The target is a bacterial KTSC domain-containing protein.

Target sequence: MHGLDSLSLAAAGYDAREKELTLAFRHGGIYRYFGVPRRAYRALMRAESKGQFFTGQIRGHYRFEKLDSP

Starting antibody Fv, numbered sequentially along each chain: VH: EVQLVESGGDLVKPGGSLKLSCAASGFTVSSKIMSWVRQTPDKRLEWVATIFAGGGRTYYPDTVKGRFTISRDNAKNTLYLQMSSLKSEDTAMYYCTRVWVSTTNLALVIAYWGQGTSVTVSS VL: NIMMTQSPSSLAVSAGEKVTMNCKSSQSLVGDNGKNKYLAWYQQKPGQSPKLLIYWVSNRYSGVPDRFTGSGSGTDFTLTISSVQTEDLAVYYCHQGIIYSPWTFGGGTKLEIK

Predicted structure:
Amino acid sequence: MHGLDSLSLAAAGYDAREKELTLAFRHGGIYRYFGVPRRAYRALMRAESKGQFFTGQIRGHYRFEKLDSP
Amino acid sequence: EVQLVESGGDLVKPGGSLKLSCAASGFTVSSKIMSWVRQTPDKRLEWVATIFAGGGRTYYPDTVKGRFTISRDNAKNTLYLQMSSLKSEDTAMYYCTRVWVSTTNLALVIAYWGQGTSVTVSS
Amino acid sequence: NIMMTQSPSSLAVSAGEKVTMNCKSSQSLVGDNGKNKYLAWYQQKPGQSPKLLIYWVSNRYSGVPDRFTGSGSGTDFTLTISSVQTEDLAVYYCHQGIIYSPWTFGGGTKLEIK
Repeated sequence: MHGLDSLSLAAAGYDAREKELTLAFRHGGIYRYFGVPRRAYRALMRAESKGQFFTGQIRGHYRFEKLDSP
Repeated sequence: EVQLVESGGDLVKPGGSLKLSCAASGFTVSSKIMSWVRQTPDKRLEWVATIFAGGGRTYYPDTVKGRFTISRDNAKNTLYLQMSSLKSEDTAMYYCTRVWVSTTNLALVIAYWGQGTSVTVSS
Repeated sequence: NIMMTQSPSSLAVSAGEKVTMNCKSSQSLVGDNGKNKYLAWYQQKPGQSPKLLIYWVSNRYSGVPDRFTGSGSGTDFTLTISSVQTEDLAVYYCHQGIIYSPWTFGGGTKLEIK
């Protein structure tokens, strides 16, 4: 899990109308996750460890695309 | 050197269709976020469509959603805007643009603009 | 949608004078990382396409003279030209560029040189 610790979030944004979560990672890439309920976004933003929350609750739970290559 | 050259602007009647092209050079169009922005006769700028790198997900404002389609042809390194059900409100100069986005704050800016192609929708 | 309001709509000044123009957003442009970076300024000279002038509120794009200064936070932003040159004749547009939201432009400020 050492690579995940280096992938900490640099920024997050949410579109409630489209249910889209956009995440930027410090070591690469901007990713958009689809069908993400607002409660999941709020839980991510309140999490003590956003990296651990992402790994446990977001990654693998929602369809996603990479939007841009750093 | 990055260059964006639009073509295909024309005079069309309301309800008509038109396909705009943007020939890109100096970069691979599929590797960047590309967008169309239009400038109406009163000089206002309006975002029209975006296609993202990689998987090519597309986004549109409500004013054109369902009528306009952004696409690309990677073999020709060309961006397109297919417009249908055209209205007089669609009269504008259409700019092909390349977008840059910050990985630290998710801010985007329009780094490159083409010269534009003119679309007039009139009876 | 985030509404962007520019003022004044036009102004005329003599070369060498200082110019300040304003941009106001209907919602705060502070990102979830606490940074207020979503605002950019574009310059459109007569007969030309817009060109990027200022990004992230206050950063000059490559080749932009240091007489151009962007500032502001929250909902209130300014573009200042410290000593206007004749080649600065243009319309200036502010723009909010939030990747996860529809992006919008201000109506423009036309700068004329007397």

No experiment stands behind the structures or binding outcomes here; all are computed predictions.

## Candidate 1: heavy 52 and 57

Problem: In CDR-H2, heavy Phe52 rests against target Leu67, while heavy Arg57 forms a salt bridge with target Glu20 and lies against Phe34 and Glu65. True or false: arginine in place of Phe52, with leucine in place of Arg57, changes predicted binding very little.

Solution: False; predicted binding deteriorates, and the starting design remains the parent, the best so far. No reliable pose emerges. Losing either the aromatic ring or the charge pair could be responsible.

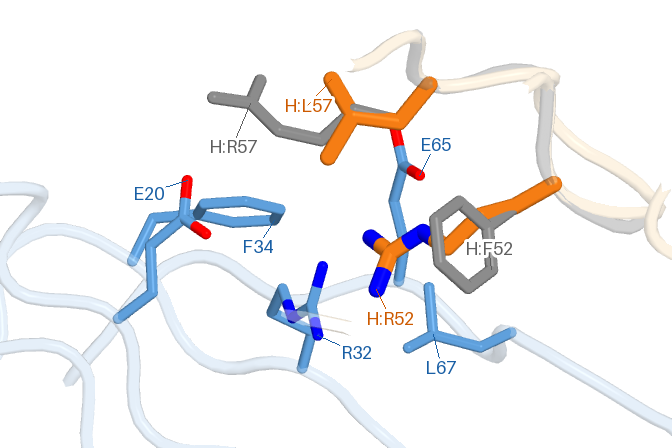
Heavy Arg52 and Leu57 overlaid on the parent's pose near target Glu20, Arg32, Phe34, Glu65 and Leu67, with old side chains gray, new ones orange and target residues blue. Throughout, dashed lines are the polar contacts of just the one model drawn; some don't hold up in repeat predictions, and the text doesn't count them.

## Candidate 2: heavy 53 and light 33

Problem: Heavy Ala53 in CDR-H2 makes a backbone hydrogen bond with target Leu67, and light Asn33 in CDR-L1 only grazes target Ala10. Does aspartate in place of Ala53, with phenylalanine in place of Asn33, make the modelled antibody stick better?

Solution: Yes, predicted binding improves, and this becomes the parent. Asp53 packs against target Leu67 and Asp68 and hydrogen-bonds to the latter's backbone. Phe33 covers target Leu9 through Ala12, Met45 and Lys50. Burying that largely nonpolar patch plausibly helps, though the two substitutions arrive together.

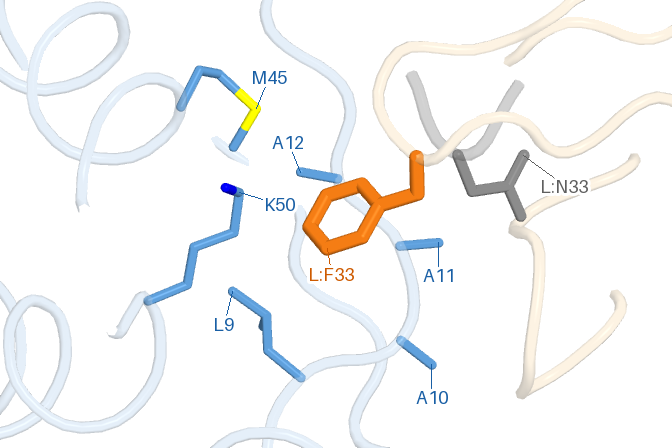
Phenylalanine in place of light Asn33, with target Leu9 through Ala12, Met45 and Lys50.

## Candidate 3: heavy 52 and light 100

Problem: Heavy Phe52 now contacts target Arg32 and Leu67. Light Tyr100 in CDR-L3 lies across target Gly13 through Asp15 and hydrogen-bonds to Glu20, Thr22 and Arg32. Sort glutamate in place of Phe52, plus aspartate in place of Tyr100, by prediction: stronger, weaker or no change.

Solution: Much weaker in the prediction, with no dependable pose, so the parent stays. Both rings are gone, and Asp100 may also be repelled by target Asp15 and Glu20.

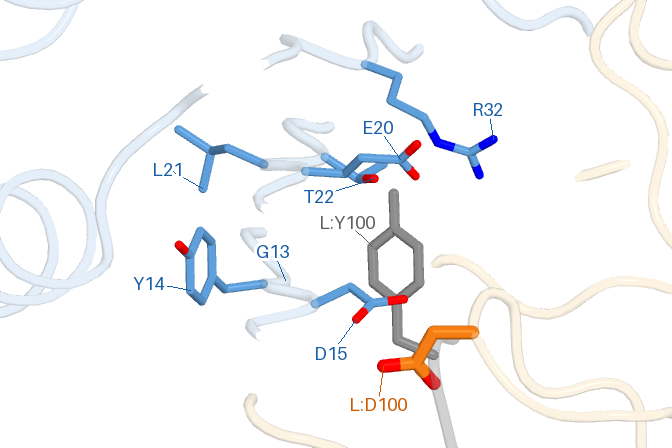
Aspartate in place of light Tyr100, with target Gly13 through Asp15, Glu20, Thr22 and Arg32.

## Candidate 4: heavy 55 and light 35

Problem: The backbone of heavy Gly55 in CDR-H2 hydrogen-bonds to target Glu65, and light Lys35 in CDR-L1 brushes target Ala10. True or false: valine in place of Gly55, with isoleucine in place of Lys35, hardly alters computed binding.

Solution: False; computed binding improves, and both substitutions carry forward. Val55 keeps the backbone bond and adds packing against target Phe34, while Ile35 finds no lasting contact. The added nonpolar contact may help, but neighboring contacts shift too, and neither substitution is tested alone.

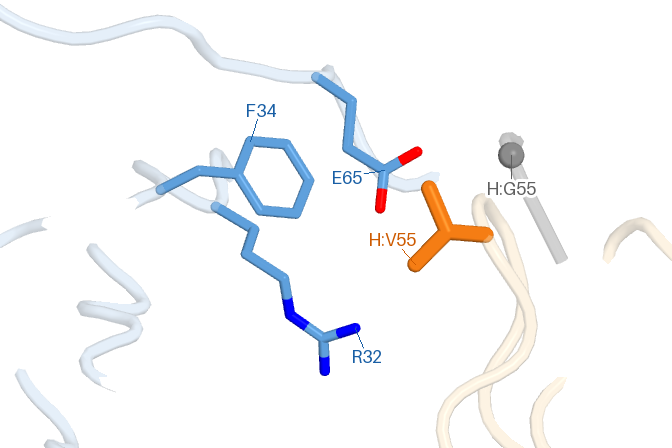
Valine in place of heavy Gly55, with target Arg32, Phe34 and Glu65.

## Candidate 5: heavy 106

Problem: Heavy Leu106 in CDR-H3 nestles among target Ala11, Ala12, Thr22, Ala24 and Ile30. Would you expect phenylalanine in place of Leu106 to tighten binding?

Solution: No, predicted binding is far worse, and the parent stands. The model cannot place the antibody with confidence. These target strands probably form a shallow seat that fits leucine but not a larger, rigid ring.

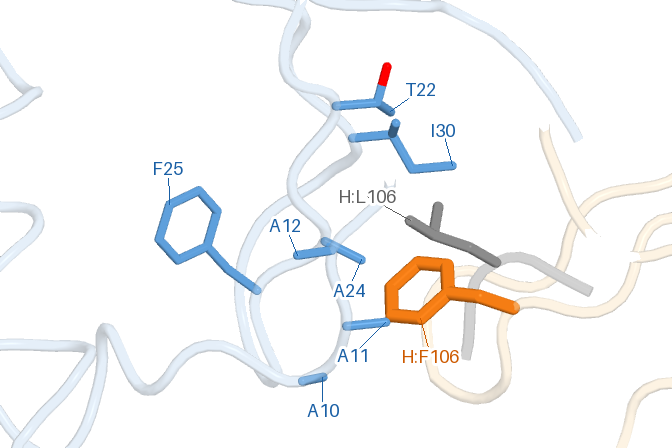
Phenylalanine in place of heavy Leu106, overlaid on the parent's pose near target Ala11, Ala12, Thr22, Ala24 and Ile30.

## Candidate 6: light 99

Problem: Light Ile99 in CDR-L3 leans on target Thr22. Which predicted bin suits valine in place of Ile99: stronger, weaker or unchanged?

Solution: A weaker predicted binder, so Ile99 stays. The shorter valine has no persistent target contact, and neighboring light Tyr100 loses its hydrogen bond to target Arg32. Isoleucine's extra reach may both fill space and steady the loop.

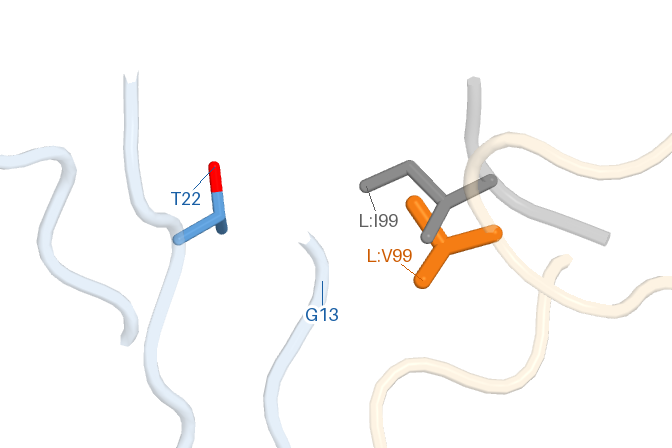
Valine in place of light Ile99, with target Gly13 and Thr22.

## Candidate 7: heavy 98 and 103

Problem: In CDR-H3, heavy Arg98 skims target Pro70, and heavy Thr103 sits against target Ile30. True or false: leucine in place of Arg98, with tryptophan in place of Thr103, leaves modelled binding much the same.

Solution: False; modelled binding deteriorates sharply, no trustworthy pose appears, and the parent is kept. Tryptophan may crowd the interface, or the loop may need the arginine at its base for support.

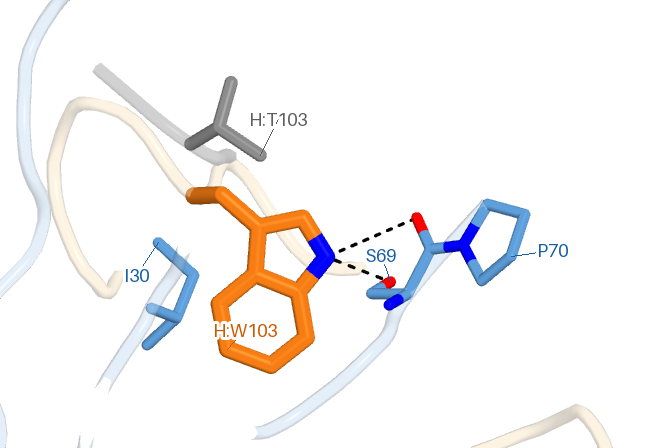
Tryptophan in place of heavy Thr103, with target Ile30, Ser69 and Pro70.

## Candidate 8: light 100

Problem: Light Tyr100 covers target Gly13, Tyr14, Asp15 and Thr22, hydrogen-bonding to Thr22 and Arg32. In your view, does isoleucine in place of Tyr100 improve predicted binding?

Solution: No, the prediction is far worse, and tyrosine stays. Ile100 still reaches target Gly13 and Tyr14 but makes neither hydrogen bond. A shorter, purely nonpolar side chain seems poorly matched to this partly polar site.

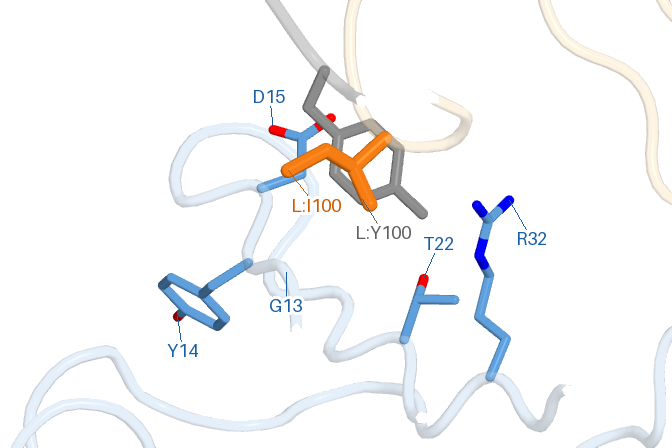
Isoleucine in place of light Tyr100, with target Gly13 through Asp15, Thr22 and Arg32.

## Candidate 9: heavy 32 and light 32

Problem: Heavy Lys32 in CDR-H1 hydrogen-bonds to the backbone of target Pro70. Light Asp32 in CDR-L1 hydrogen-bonds to target Tyr41 and touches Met45. Is asparagine in place of Lys32, with serine in place of Asp32, predicted to be stronger, weaker or no different?

Solution: Essentially no predicted change, and the parent remains. Asn32 loses steady contact, while Ser32 touches target Ala12 and hydrogen-bonds to its backbone. Gains may offset losses, or these polar contacts may simply matter little.

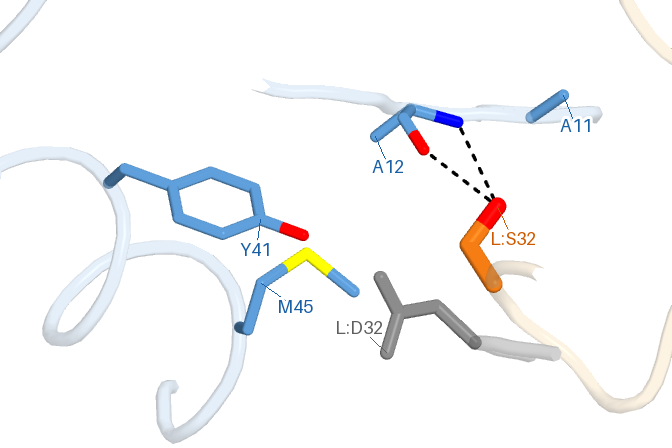
Serine in place of light Asp32, with target Ala11, Ala12, Tyr41 and Met45.

## Candidate 10: light 100

Problem: Light Tyr100 packs along target Gly13 through Asp15 and hydrogen-bonds to Thr22 and Arg32. True or false: phenylalanine in place of Tyr100 changes predicted binding very little.

Solution: False; predicted binding deteriorates greatly, so the parent holds. Phe100 contacts target Asp15 and Thr22 but loses the hydrogen bonds and the packing on Gly13 and Tyr14. Only the hydroxyl has been removed, which suggests it both bonds to the target and positions the ring.

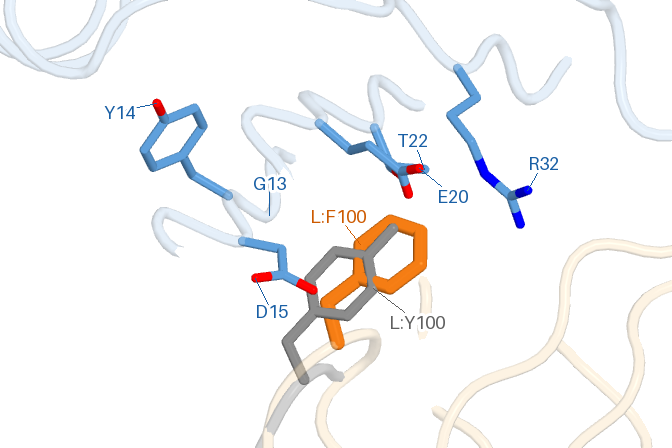
Phenylalanine in place of light Tyr100, with target Gly13 through Asp15, Glu20, Thr22 and Arg32.

## Candidate 11: heavy 106

Problem: Heavy Leu106 occupies the patch formed by target Ala11, Ala12, Thr22, Ala24 and Ile30. Does tryptophan in place of Leu106 give a better modelled grip?

Solution: No, modelled binding is far worse, without a credible pose, and leucine stays. Together with the phenylalanine result, this points to a tight limit on size or shape.

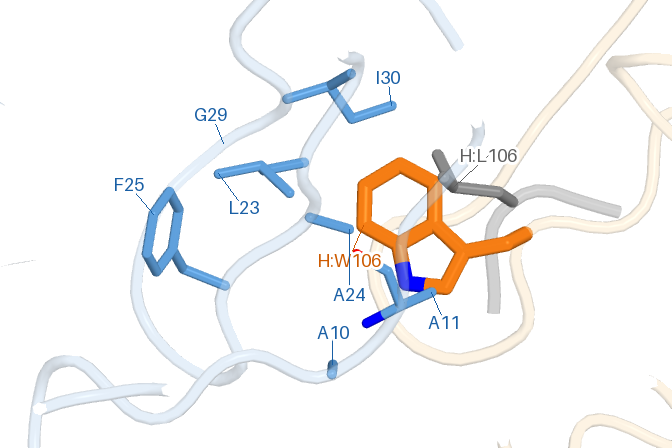
Tryptophan in place of heavy Leu106, overlaid on the parent's pose near target Ala10, Ala11, Ala24, Phe25 and Ile30.

## Candidate 12: heavy 102

Problem: Heavy Ser102 in CDR-H3 makes only glancing contact with target Ile30. Sort glutamate in place of Ser102 by expected binding: stronger, weaker or no change.

Solution: Weaker in the prediction, and the parent is retained. Glu102 is just as marginal to target Ile30, so the contacts do not explain the drop.

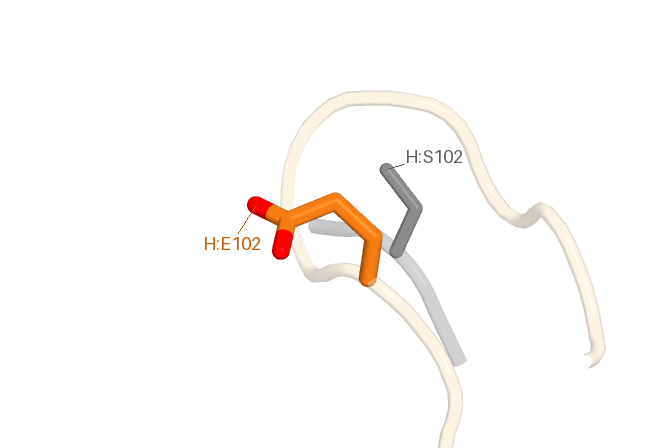
Glutamate in place of heavy Ser102, with no target residue close enough to draw.

## Candidate 13: heavy 102

Problem: Heavy Ser102 still only brushes target Ile30. True or false: glycine in place of Ser102 has little effect on computed binding.

Solution: False; computed binding improves, giving a new parent. Gly102 adds no contact itself, but heavy Thr104 now meets target Arg26 while heavy Thr103 leaves target Ile30. Glycine's backbone freedom may let the loop settle more favorably.

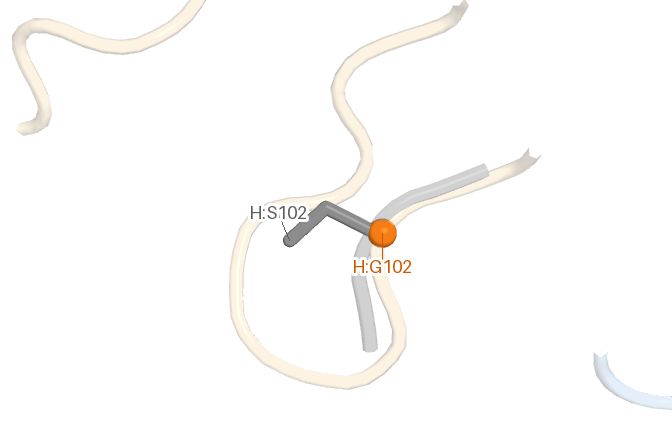
Glycine in place of heavy Ser102, with no target residue near enough to show.

## Candidate 14: heavy 54

Problem: Heavy Gly54 in CDR-H2 lies just within reach of target Glu65. Is leucine in place of Gly54 predicted to make the antibody stick better?

Solution: No, predicted binding worsens, so Gly54 stays. Leu54 does pack against target Glu65, but heavy Val55 loses its backbone bond to that residue and heavy Asp53 comes off target Leu67. A bulky side chain may distort this turn.

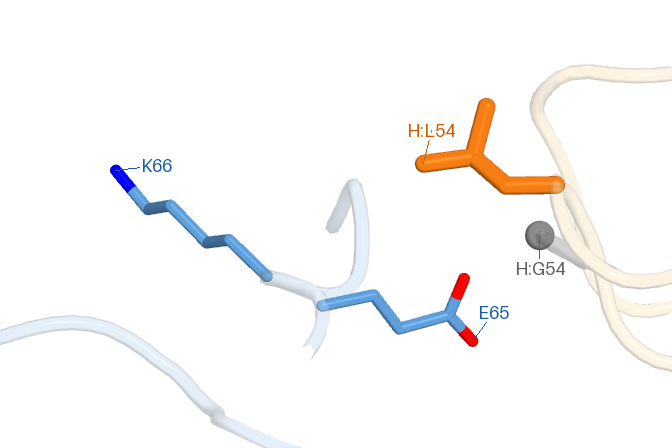
Leucine in place of heavy Gly54, with target Glu65 and Lys66.

## Candidate 15: heavy 31 and 57

Problem: Heavy Ser31 in CDR-H1 grazes target Asp68, and heavy Arg57 forms salt bridges with target Glu18 and Glu20. Where does methionine in place of Ser31, with tyrosine in place of Arg57, fall in the predictions: stronger, weaker or unchanged?

Solution: A weaker predicted binder, and the parent carries on. Met31 stays peripheral, while Tyr57 touches both glutamates but cannot balance their charge. The lost salt bridges are a likely cause, though the pairing leaves that unproven.

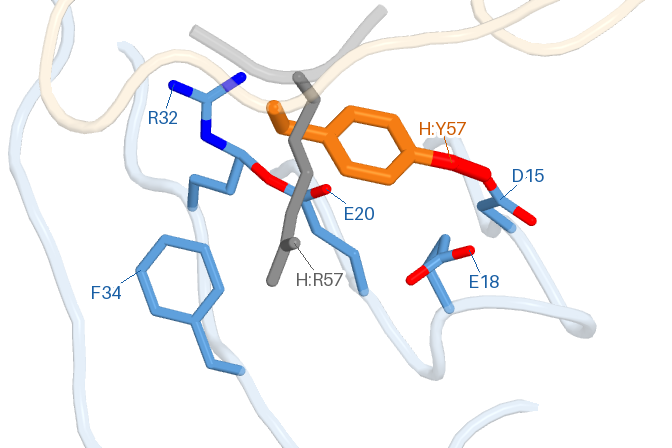
Tyrosine in place of heavy Arg57, with target Asp15, Glu18, Glu20, Arg32 and Phe34.

## Candidate 16: heavy 53

Problem: Heavy Asp53 contacts target Leu67 and hydrogen-bonds to the backbone of Asp68, close to that residue's negative charge. True or false: serine in place of Asp53 changes predicted binding very little.

Solution: True; the prediction is about the same, and Asp53 stays. Ser53 makes only faint contacts, so relief from charge repulsion may offset the lost bond. This hints that light Phe33 supplied much of candidate 2's gain.

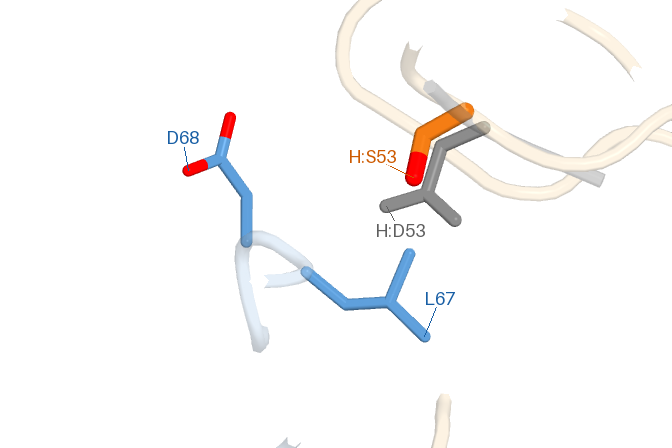
Serine in place of heavy Asp53, with target Leu67 and Asp68.

## Candidate 17: heavy 102

Problem: Heavy Gly102 sits at the fringe of target Ile30. Would isoleucine in place of Gly102 strengthen modelled binding?

Solution: No, modelled binding is far worse, and glycine stays. Ile102 finds no stable contact, and the shift seen with glycine reverses: heavy Thr103 returns to target Ile30 and heavy Thr104 leaves target Arg26. A branched side chain probably restricts the loop.

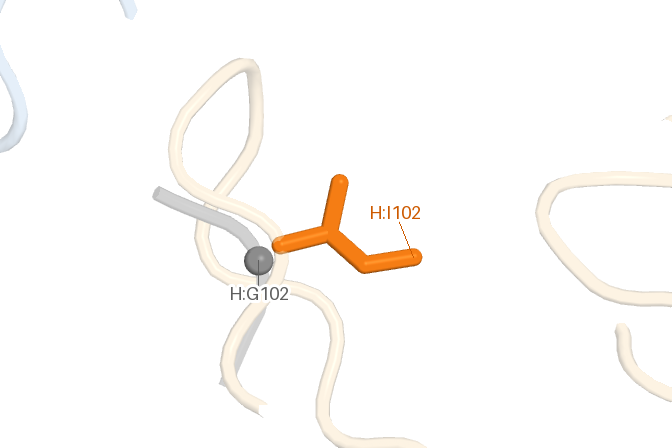
Isoleucine in place of heavy Gly102, with no target residue within drawing range.

## Candidate 18: heavy 52

Problem: Heavy Phe52 in CDR-H2 now packs against target Arg32. Sort tryptophan in place of Phe52 by prediction: stronger, weaker or no change.

Solution: A much stronger predicted binder, and it becomes the parent. Trp52 spans target Arg32 and Leu67, heavy Tyr59 gains a hydrogen bond to target Arg32, and light Tyr100 gains contact with target Glu20. The broader ring likely fills space that phenylalanine leaves open, and its electron-rich face suits an arginine neighbor.

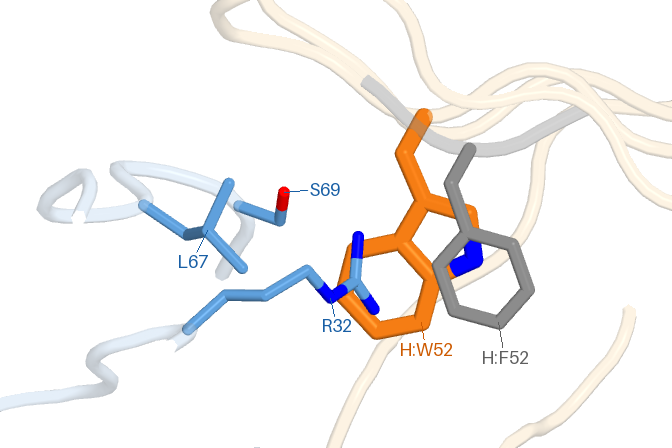
Tryptophan in place of heavy Phe52, with target Arg32, Leu67 and Ser69.

## What the predictions favor

Candidate 18 is the best overall, with a confidently modelled interface and far better predicted binding than the start. It carries heavy Trp52, Asp53, Val55 and Gly102, and light Phe33 and Ile35.

Final sequence: VH: EVQLVESGGDLVKPGGSLKLSCAASGFTVSSKIMSWVRQTPDKRLEWVATIWDGVGRTYYPDTVKGRFTISRDNAKNTLYLQMSSLKSEDTAMYYCTRVWVGTTNLALVIAYWGQGTSVTVSS VL: NIMMTQSPSSLAVSAGEKVTMNCKSSQSLVGDFGINKYLAWYQQKPGQSPKLLIYWVSNRYSGVPDRFTGSGSGTDFTLTISSVQTEDLAVYYCHQGIIYSPWTFGGGTKLEIK

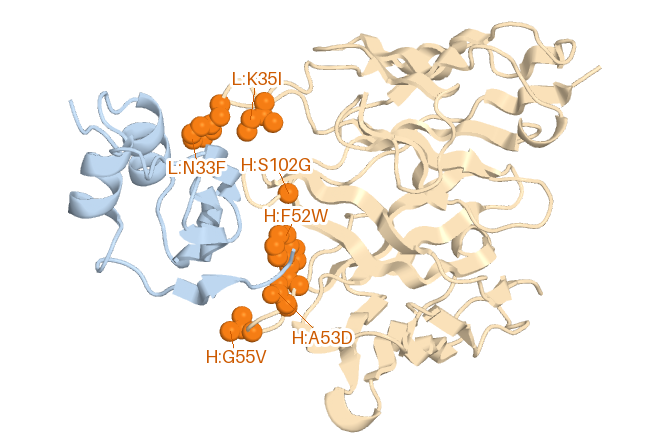
The whole final complex, with the target pale blue, the antibody pale orange and side chains that differ from the start as orange spheres.

The predictions favor side chains closely fitted to the target's strands: tryptophan at heavy 52 across target Arg32 and Leu67, leucine at heavy 106 between target Ala11 and Ile30, and isoleucine at light 99 against target Thr22. Light 100 needs tyrosine, hydroxyl included, among target Glu20, Thr22 and Arg32.

With less certainty, since the evidence comes from paired substitutions, they favor an aromatic ring at light 33 over target Leu9 through Ala12 and Met45, and a positive charge at heavy 57 facing target Glu18 and Glu20. Heavy 53 accepts aspartate or serine, while heavy 54 and 102 do best as glycine, probably for loop shape.

They argue against aromatic rings at heavy 106, bulk at either glycine, shortening light 99 and stripping the hydroxyl from light 100.